Scientist: One tryptophan stands out on this target, a broad aromatic side chain on a strand, with acidic residues and a histidine close by. Which protein is it, and what faces it?

Colleague: The target is the ribosomal silencing factor RsfS from the Terrabacteria group, a protein that binds the large ribosomal subunit and hinders its joining with the small one. The binder is a nanobody.

Target sequence: MTERLGQVLKALQNCLLTDIRIYDFRGFSPFFDFQILASAQNERQVHAAISHLQEGLVDEKIDHIEGLESSRWLLFDLGDILLHVLHKEEREYYQFEKLFIGREEIQVGDGTL

Starting nanobody sequence: QVQLVETGGGLVQPGGSLRLSCAASGFTFSRWGMGWARQVPGKGLEWVSYISSGGTTRYQDSVKGRFTISRDNAKSTVYLQMNSLKPEDTAVYYCATAVSLGSGRIYILSWGQGTQVTVSS

Here is the predicted structure of the unmutated complex.
Amino acid sequence: MTERLGQVLKALQNCLLTDIRIYDFRGFSPFFDFQILASAQNERQVHAAISHLQEGLVDEKIDHIEGLESSRWLLFDLGDILLHVLHKEEREYYQFEKLFIGREEIQVGDGTL
Amino acid sequence: QVQLVETGGGLVQPGGSLRLSCAASGFTFSRWGMGWARQVPGKGLEWVSYISSGGTTRYQDSVKGRFTISRDNAKSTVYLQMNSLKPEDTAVYYCATAVSLGSGRIYILSWGQGTQVTVSS
Repeated sequence: MTERLGQVLKALQNCLLTDIRIYDFRGFSPFFDFQILASAQNERQVHAAISHLQEGLVDEKIDHIEGLESSRWLLFDLGDILLHVLHKEEREYYQFEKLFIGREEIQVGDGTL
Repeated sequence: QVQLVETGGGLVQPGGSLRLSCAASGFTFSRWGMGWARQVPGKGLEWVSYISSGGTTRYQDSVKGRFTISRDNAKSTVYLQMNSLKPEDTAVYYCATAVSLGSGRIYILSWGQGTQVTVSS
């Protein structure tokens, strides 16, 4: 699992996505083990992330991508990981982090876990 | 702190009705899609019904026509009216924050402690 999270984190950083947060749902969710948040600065970055993440995550096997027609919120379903790529304004609007209070946050150090 | 507190569960005979309520706090309720999920014995957690922030509703096929989801943003409350209940509806029902981003899939992101609904003769 740590290797898989590391590969996803690397792909997000290669897309120049920022404010990456990883929340641990193991033992609490029957659907996934982790949720990951990442911010894009503008709609163009959100769109660019689609192809870049599909390429960067080819070995991690993307099950499904939601929000492909959206410029504001992409959800990559990796099975055990839900990855949210959000326009920064959308992230602030929903206050995503409040929703996950109570889950352990895995610290993203110098780009490693 | 985010809280989702479900009430209204209980024991009911087949064909009966129950109304579930969910009190939400600690987040901006009116901005989020909400829904109900259930844990049926021997199965995983599955979505049941969804209501968008704007009031658009969606239902799992097995409950269409029998269940009605609604929300009251002034009270930060979500409701599930369950009619014509069947033994198959026996489950723990969870109030949840949920998203639907265009394909018809509903992703449940966070949920409460649940309330038991038992449909039995």

Colleague: The tryptophan is the target's W73. In the starting model, the binder's W32, V99 and L101 pack on it. Nearby, the binder's Y107 and R105 reach the target's D77, while W32 also reaches Y94, F96 and L99 near the target's C-terminal end. Framework residues L45 and W111 cover a loop around P30 and F31.

Scientist: How solid is all this?

Colleague: Structures and verdicts alike are computed from predicted complexes, not measured, so whether any version really binds is unknown. A replacement joins the parent only if its predicted effect is positive; otherwise the parent stays as it is.

Scientist: Start with L109I, in CDR3. It only moves a branch in an aliphatic side chain. What does it do?

Colleague: The predicted effect is neutral. L109 packs on the target's H84 and L99, and its backbone hydrogen-bonds to Q35. I109 keeps that backbone bond but packs on F100 instead. The binder's T97 and S110 lose their packing on L99, while Y107 and W111 pick up contacts. Probably the similar size and greasiness let one set of contacts stand in for the other.

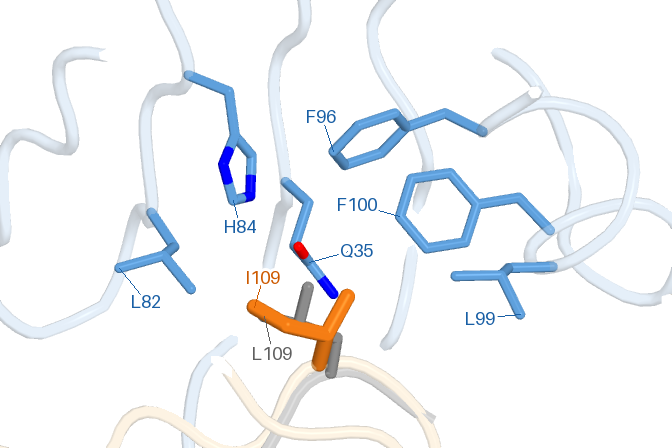
Close-up of L109I, with the old side chain in gray, the new one in orange and the target's Q35, L82, H84, F96, L99 and F100 in blue. Each close-up shows one of several predicted models, with close polar atoms joined by dashes; the text follows the consensus of the predictions, so the two can differ.

Scientist: The next step is W32V in CDR1, a large aromatic exchanged for a small aliphatic. How does it fare?

Colleague: Negative, by the prediction. W32 packs on the target's W73, Y94, F96 and L99, and its side chain hydrogen-bonds to the backbone of Y94. V32 keeps only a marginal contact with L99. Valine is probably too small to fill the space, and it has no polar group to replace the hydrogen bond.

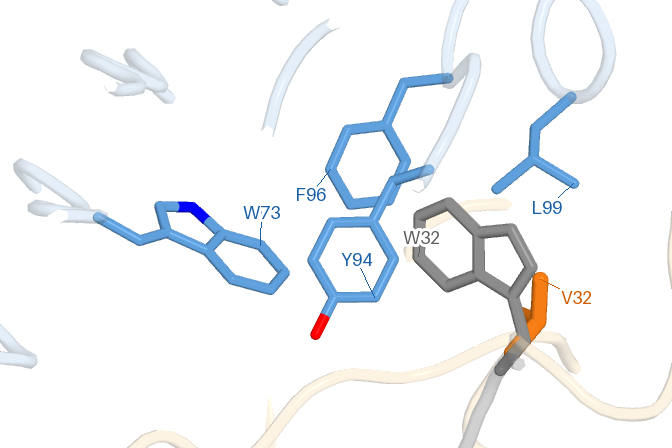
Close-up of W32V with the target's W73, Y94, F96 and L99.

Scientist: Y107K puts a positive charge in CDR3, with the target's D77 in the neighborhood. Does that help?

Colleague: The predicted effect is negative. Y107 packs on the target's E66, L75, D77 and L82 and hydrogen-bonds to D77. K107 does form a salt bridge with D77, but of the packing only L75 remains, and the binder's R105 loses its own salt bridge with D77. The new charge seems to duplicate a role R105 already fills, at the cost of aromatic packing.

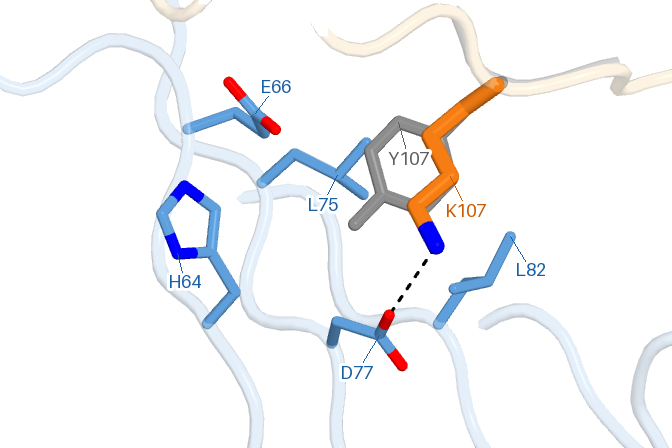
Close-up of Y107K with the target's H64, E66, L75, D77 and L82.

Scientist: Then Y107F keeps the ring and drops only the hydroxyl. What happens?

Colleague: Here too the prediction turns negative. F107 still packs on the target's E66, L75, D77 and L82, and adds H64. What disappears is the hydrogen bond to D77. The likely reason is that the ring alone leaves this acid without its polar partner, even though L101 and G102 of the binder gain contacts nearby.

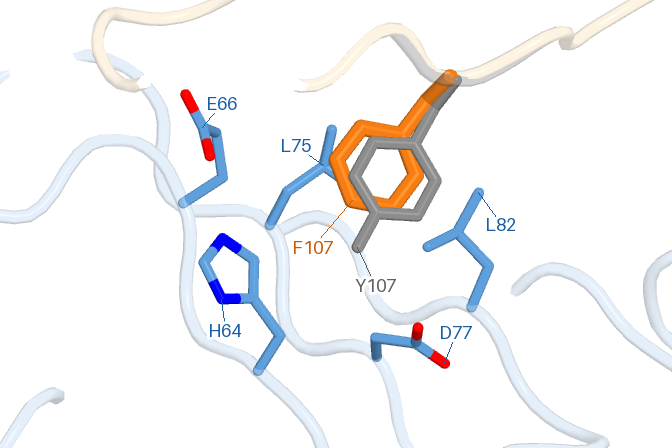
Close-up of Y107F with the target's H64, E66, L75, D77 and L82.

Scientist: R31K, in CDR1, swaps one positive side chain for another. Any change?

Colleague: None to speak of; the predicted effect is neutral. Both R31 and K31 pack on the target's Y93 and hydrogen-bond to its backbone through the side chain. The binder's S110 loses its packing on L99, with no visible penalty. Lysine presumably does the same job because it is also long and positively charged.

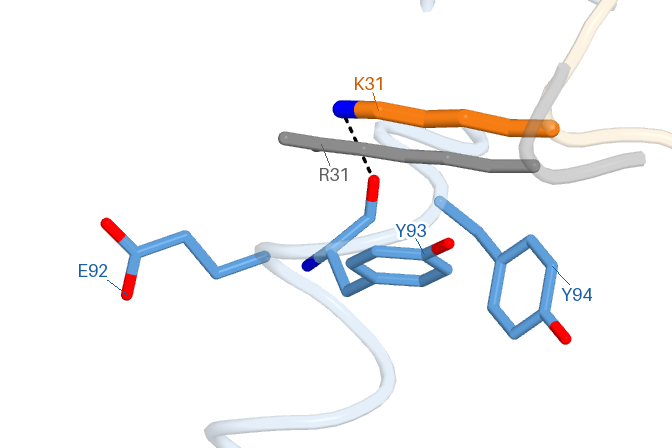
Close-up of R31K with the target's E92, Y93 and Y94.

Scientist: L101A trims a CDR3 side chain down to a methyl group. What is the verdict?

Colleague: Neutral, as predicted. L101 packs on the target's E66 and W73, and A101 keeps only E66. The binder's V99 gains packing on L68, while S103 loses some of its hydrogen bonds and L109 its packing on L99. Those losses would suggest a penalty, so the contacts don't explain why the result holds level.

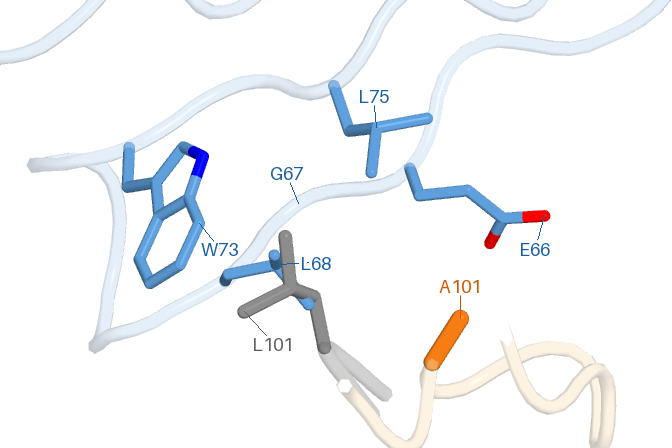
Close-up of L101A with the target's E66, G67, L68, W73 and L75.

Scientist: And L101V, at the same position, with a side chain between those two in size?

Colleague: This step has a positive predicted effect, so V101 enters the parent. V101 leaves E66 and W73 and packs on the target's D63 and H64. S103 gives up its hydrogen bonds to H64 and E66, but the neighboring S100 now bonds to E66 through both backbone and side chain, and V99 packs on I65. The gain may come from this rearranged loop more than from valine's own contacts.

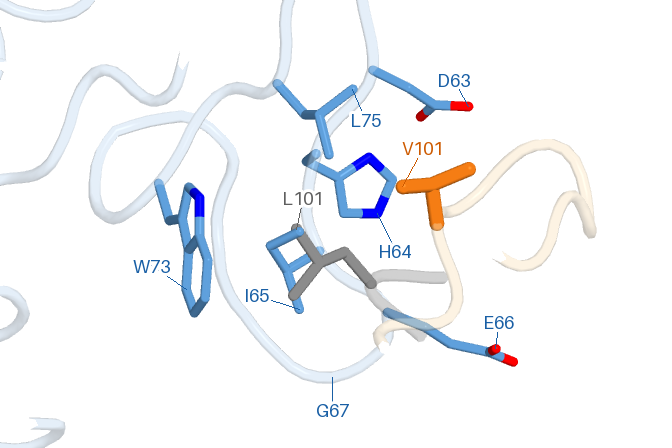
Close-up of L101V with the target's D63, H64, I65, E66, G67, W73 and L75.

Scientist: With V101 in the parent, R31L removes the positive charge from CDR1. What follows?

Colleague: The predicted effect is neutral. R31 packs on the target's Y93 and Y94 and hydrogen-bonds to the backbone of Y93. L31 loses that bond but still packs on both tyrosines. Apparently packing on the two rings is enough at this position.

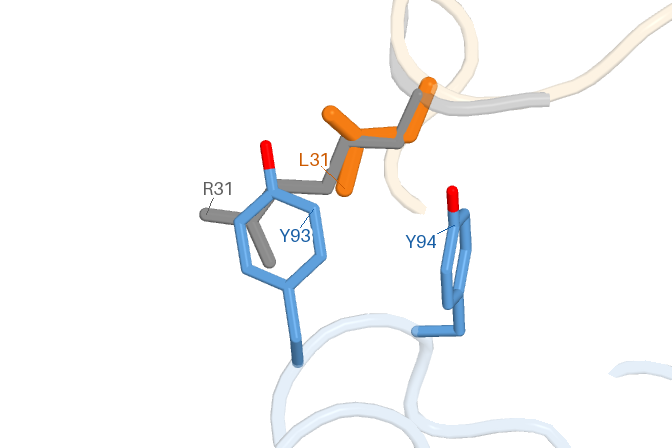
Close-up of R31L with the target's Y93 and Y94.

Scientist: W32L returns to the CDR1 tryptophan, this time with a larger aliphatic than valine. Does the extra size matter?

Colleague: The predicted effect is strongly negative. Of the target residues W32 packs on, L32 keeps Y94 and L99 but loses W73 and F96. The change is felt in CDR3 as well: V99 loses I65, and S100 loses its backbone bond with E66. R105 gains a salt bridge with D77, yet the total still falls. Leucine probably lacks the broad flat surface needed to cover this aromatic patch.

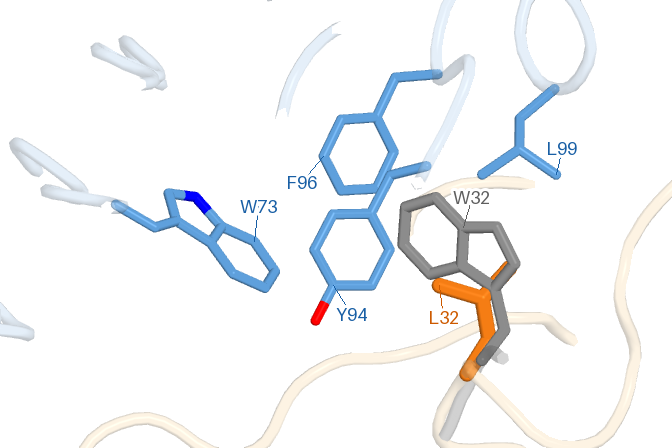
Close-up of W32L with the target's W73, Y94, F96 and L99.

Scientist: V99D places an acid in CDR3. How is it received?

Colleague: Badly: the predicted effect is strongly negative. V99 packs on the target's I65 and W73, whereas D99 packs on L75 alone. S100 loses its hydrogen bonds to E66, and although V101 and S103 make new contacts, they don't compensate. A negative charge is likely a poor match for a site that offers V99 mostly greasy surface.

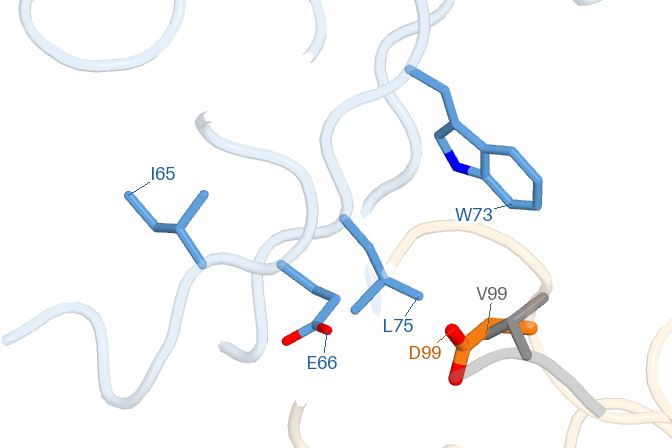
Close-up of V99D with the target's I65, E66, W73 and L75.

Scientist: F27T replaces an aromatic in CDR1 with a small polar residue. Is that costly?

Colleague: Not in the prediction, which is neutral. F27 packs on the target's L99, and T27 makes no lasting contact with the target. Meanwhile S110 gains packing on L99 and R105 gains a salt bridge with D77. Those gains may offset the lost ring.

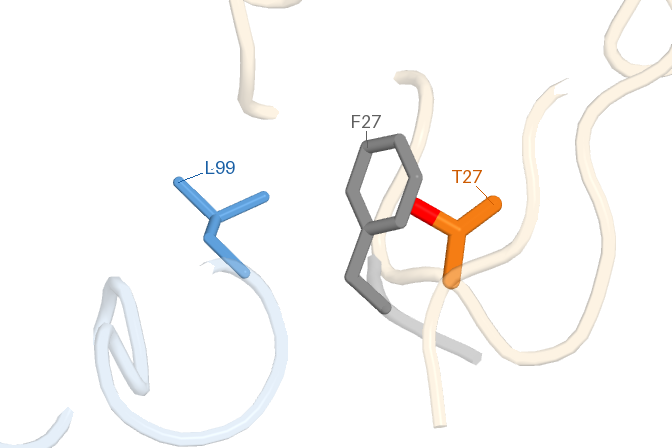
Close-up of F27T with the target's L99.

Scientist: G26D, next door in CDR1, gives a bare glycine a negatively charged side chain. What comes of it?

Colleague: A positive predicted effect, so D26 joins V101 in the parent. Direct contacts say little: both G26 and D26 only graze the target's K98. L109 and S110 gain packing on L99, while V2 loses its packing on K98. Attraction between the new acid and that lysine is one possible reason, but without a firm contact it stays tentative.

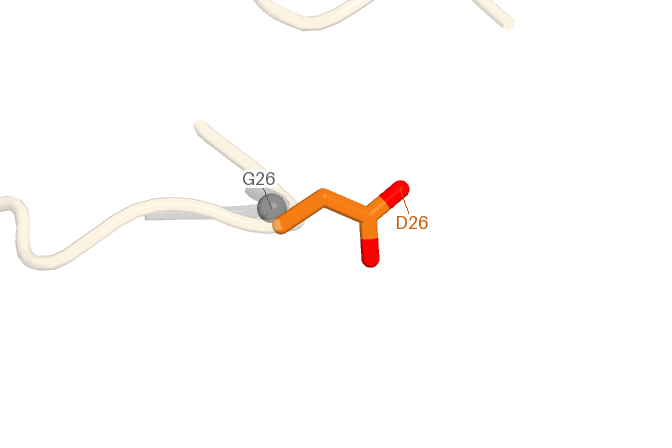
Close-up of G26D, with no target residue near enough to be drawn.

Scientist: From this new parent, T97R introduces a long, positively charged side chain in CDR3. Good or bad?

Colleague: Negative, according to the prediction, and the contacts don't show why. T97 packs on the target's L99; R97 does the same and adds a side-chain hydrogen bond to the backbone of L99. The binder's Q3 even gains a bond to the backbone of K98. Extra hydrogen bonds, then, don't guarantee a better prediction.

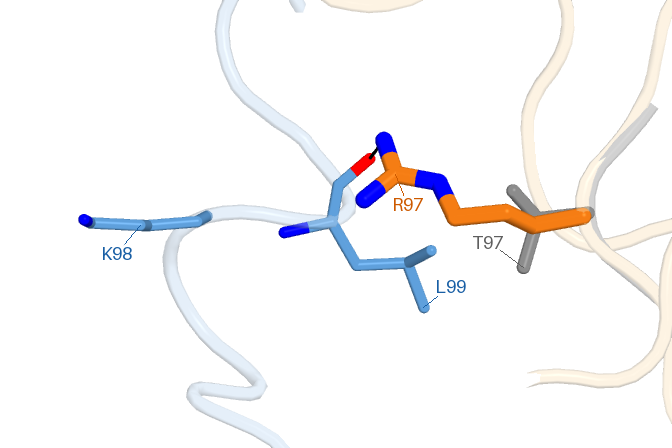
Close-up of T97R with the target's K98 and L99.

Scientist: S103P brings a rigid proline into CDR3. What does that do?

Colleague: Its predicted effect is negative. In this parent S103 hydrogen-bonds to the target's D63 through both backbone and side chain, and P103 keeps no lasting contact. S100 also loses its backbone bond with E66, and V99 trades I65 for L68. Proline has neither a hydroxyl nor a backbone N–H, which probably leaves D63 unsatisfied.

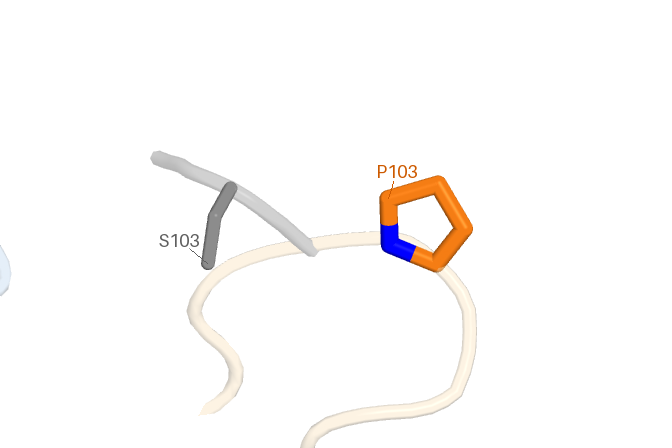
Close-up of S103P, with the old binder laid onto the new pose and no target residue near enough to be drawn.

Scientist: L109F goes back to the CDR3 leucine and puts in an aromatic ring. Is there room?

Colleague: Seemingly not, as the predicted effect is strongly negative. F109 keeps the backbone bond to the target's Q35 and the packing on H84, and adds W73 and L82, but loses L99. Elsewhere, R31 loses Y94, V99 loses I65, and S100 loses its backbone bond with E66. The ring is probably too bulky for this place and disturbs its neighbors.

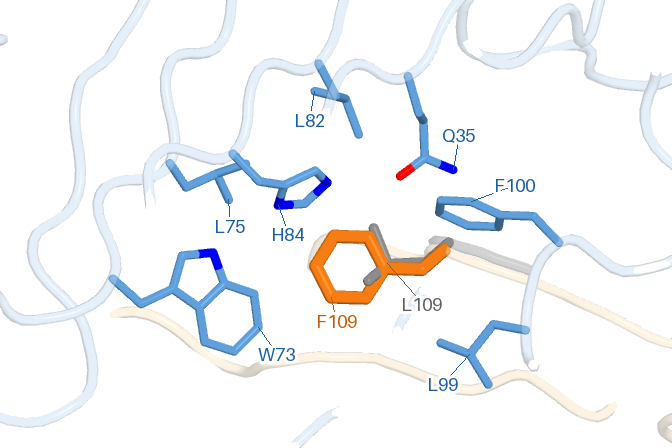
Close-up of L109F with the target's Q35, W73, L75, L82, H84, L99 and F100.

Scientist: V101H tries a polar ring at the position where valine now sits. What does the prediction say?

Colleague: Negative. V101 packs on the target's D63 and H64, while H101 shifts to E66, G67 and W73. With that shift S100 loses its bonds to E66 and V99 its packing on I65. A larger, polar ring seems to undo the loop arrangement that came with valine.

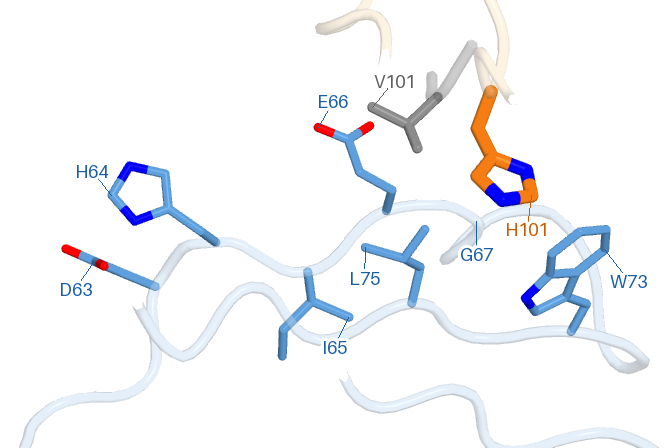
Close-up of V101H with the target's D63, H64, I65, E66, G67, W73 and L75.

Scientist: W32D sets a small acid in place of the CDR1 tryptophan. The outcome?

Colleague: Strongly negative in the prediction. All the packing on the target's W73, F96 and L99 goes, as does the side-chain bond to the backbone of Y94, leaving D32 with a slight touch on Y94. T97, V99 and S100 lose contacts too. A short charged group can hardly replace a large aromatic on a greasy patch.

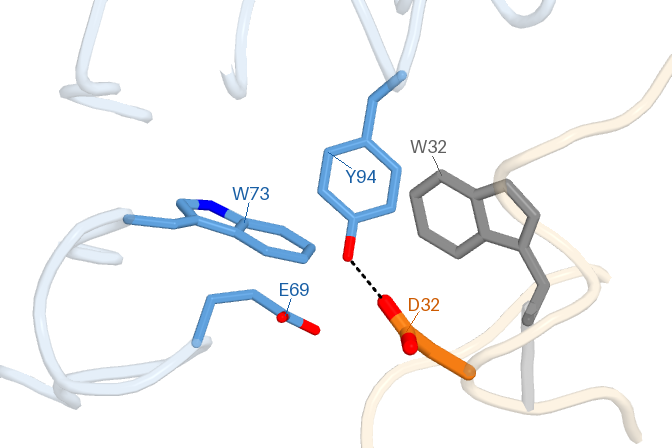
Close-up of W32D, with the old binder laid onto the new pose and the target's E69, W73 and Y94.

Scientist: T28V, also in CDR1, trades a hydroxyl for a methyl group. Does it register?

Colleague: Hardly; the predicted effect is neutral. T28 only brushes the target's Y94 and Q95, and V28 packs on Q95. The two side chains are close in size, and the position probably sits too far out on the edge to count for much.

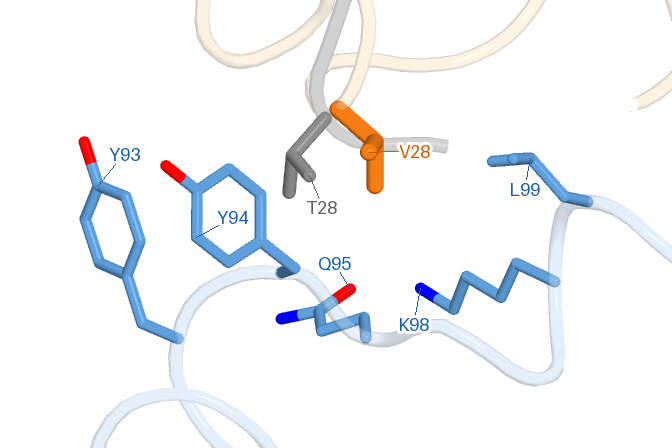
Close-up of T28V with the target's Y93, Y94, Q95, K98 and L99.

Scientist: And R31V, a shorter aliphatic at the CDR1 arginine?

Colleague: Again the predicted effect is neutral. V31 gives up the hydrogen bond to the backbone of the target's Y93 but still packs on Y93 and Y94. L109 and S110 lose their packing on L99, and Q3 gains a bond to the backbone of K98. The retained tyrosine packing is the likely reason so little changes.

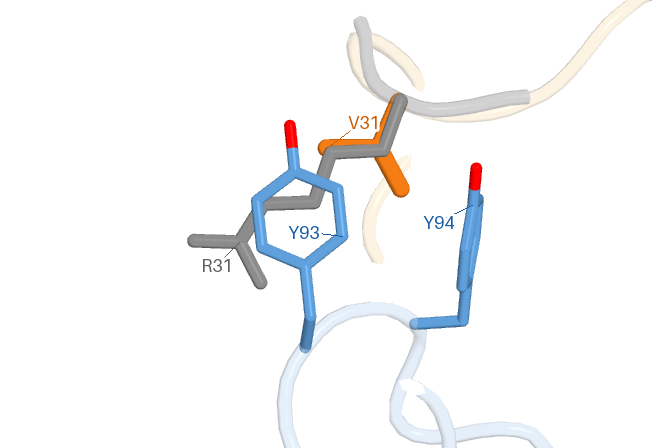
Close-up of R31V with the target's Y93 and Y94.

Scientist: So which design stands at the end?

Colleague: The parent carrying L101V + G26D, which is predicted to be better than the start, with a confidently modelled interface.

Final nanobody sequence: QVQLVETGGGLVQPGGSLRLSCAASDFTFSRWGMGWARQVPGKGLEWVSYISSGGTTRYQDSVKGRFTISRDNAKSTVYLQMNSLKPEDTAVYYCATAVSVGSGRIYILSWGQGTQVTVSS

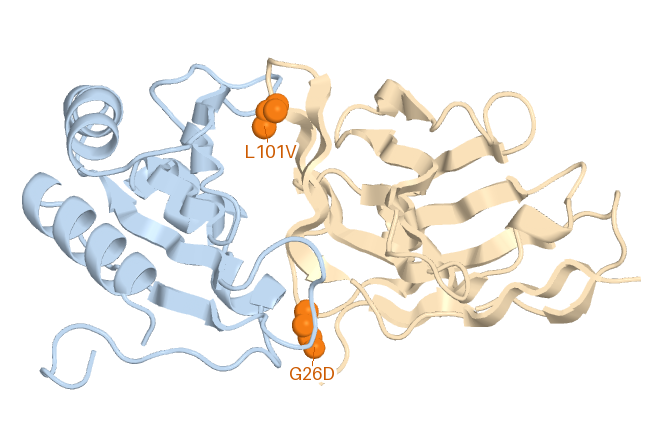
The whole final complex, with the target in pale blue, the binder in pale orange and the side chains that differ from the start as orange spheres.

Scientist: What does this target want from a binder, then?

Colleague: Above all, the predictions favor a tryptophan at 32, lying against the target's W73, Y94, F96 and L99; valine, leucine and aspartate all fail there. At 107 they favor tyrosine, whose ring packs on L75 and L82 while the hydroxyl serves D77. Neither phenylalanine nor lysine covers both needs.

Scientist: And the rest of CDR3?

Colleague: Position 99 should stay greasy, facing I65 and W73; the one acid tried there does badly. Position 109 accepts leucine or isoleucine but not phenylalanine. At 101, valine is favored, alanine merely matches leucine, and histidine hurts. Serine at 103 is worth keeping for D63, and proline is to be avoided. Threonine at 97 is preferred to arginine, for reasons the contacts leave open.

Scientist: Where is there freedom?

Colleague: In much of CDR1 outside W32. Position 31 takes arginine, lysine, leucine or valine equally well, provided it still packs on Y93. F27T and T28V are neutral as well. Aspartate at 26 is favored, perhaps through K98, though that explanation is weak. R105, which pairs with D77, and the framework residues L45 and W111, which cover the loop around F31, were never varied, so their importance is only suggested by their contacts.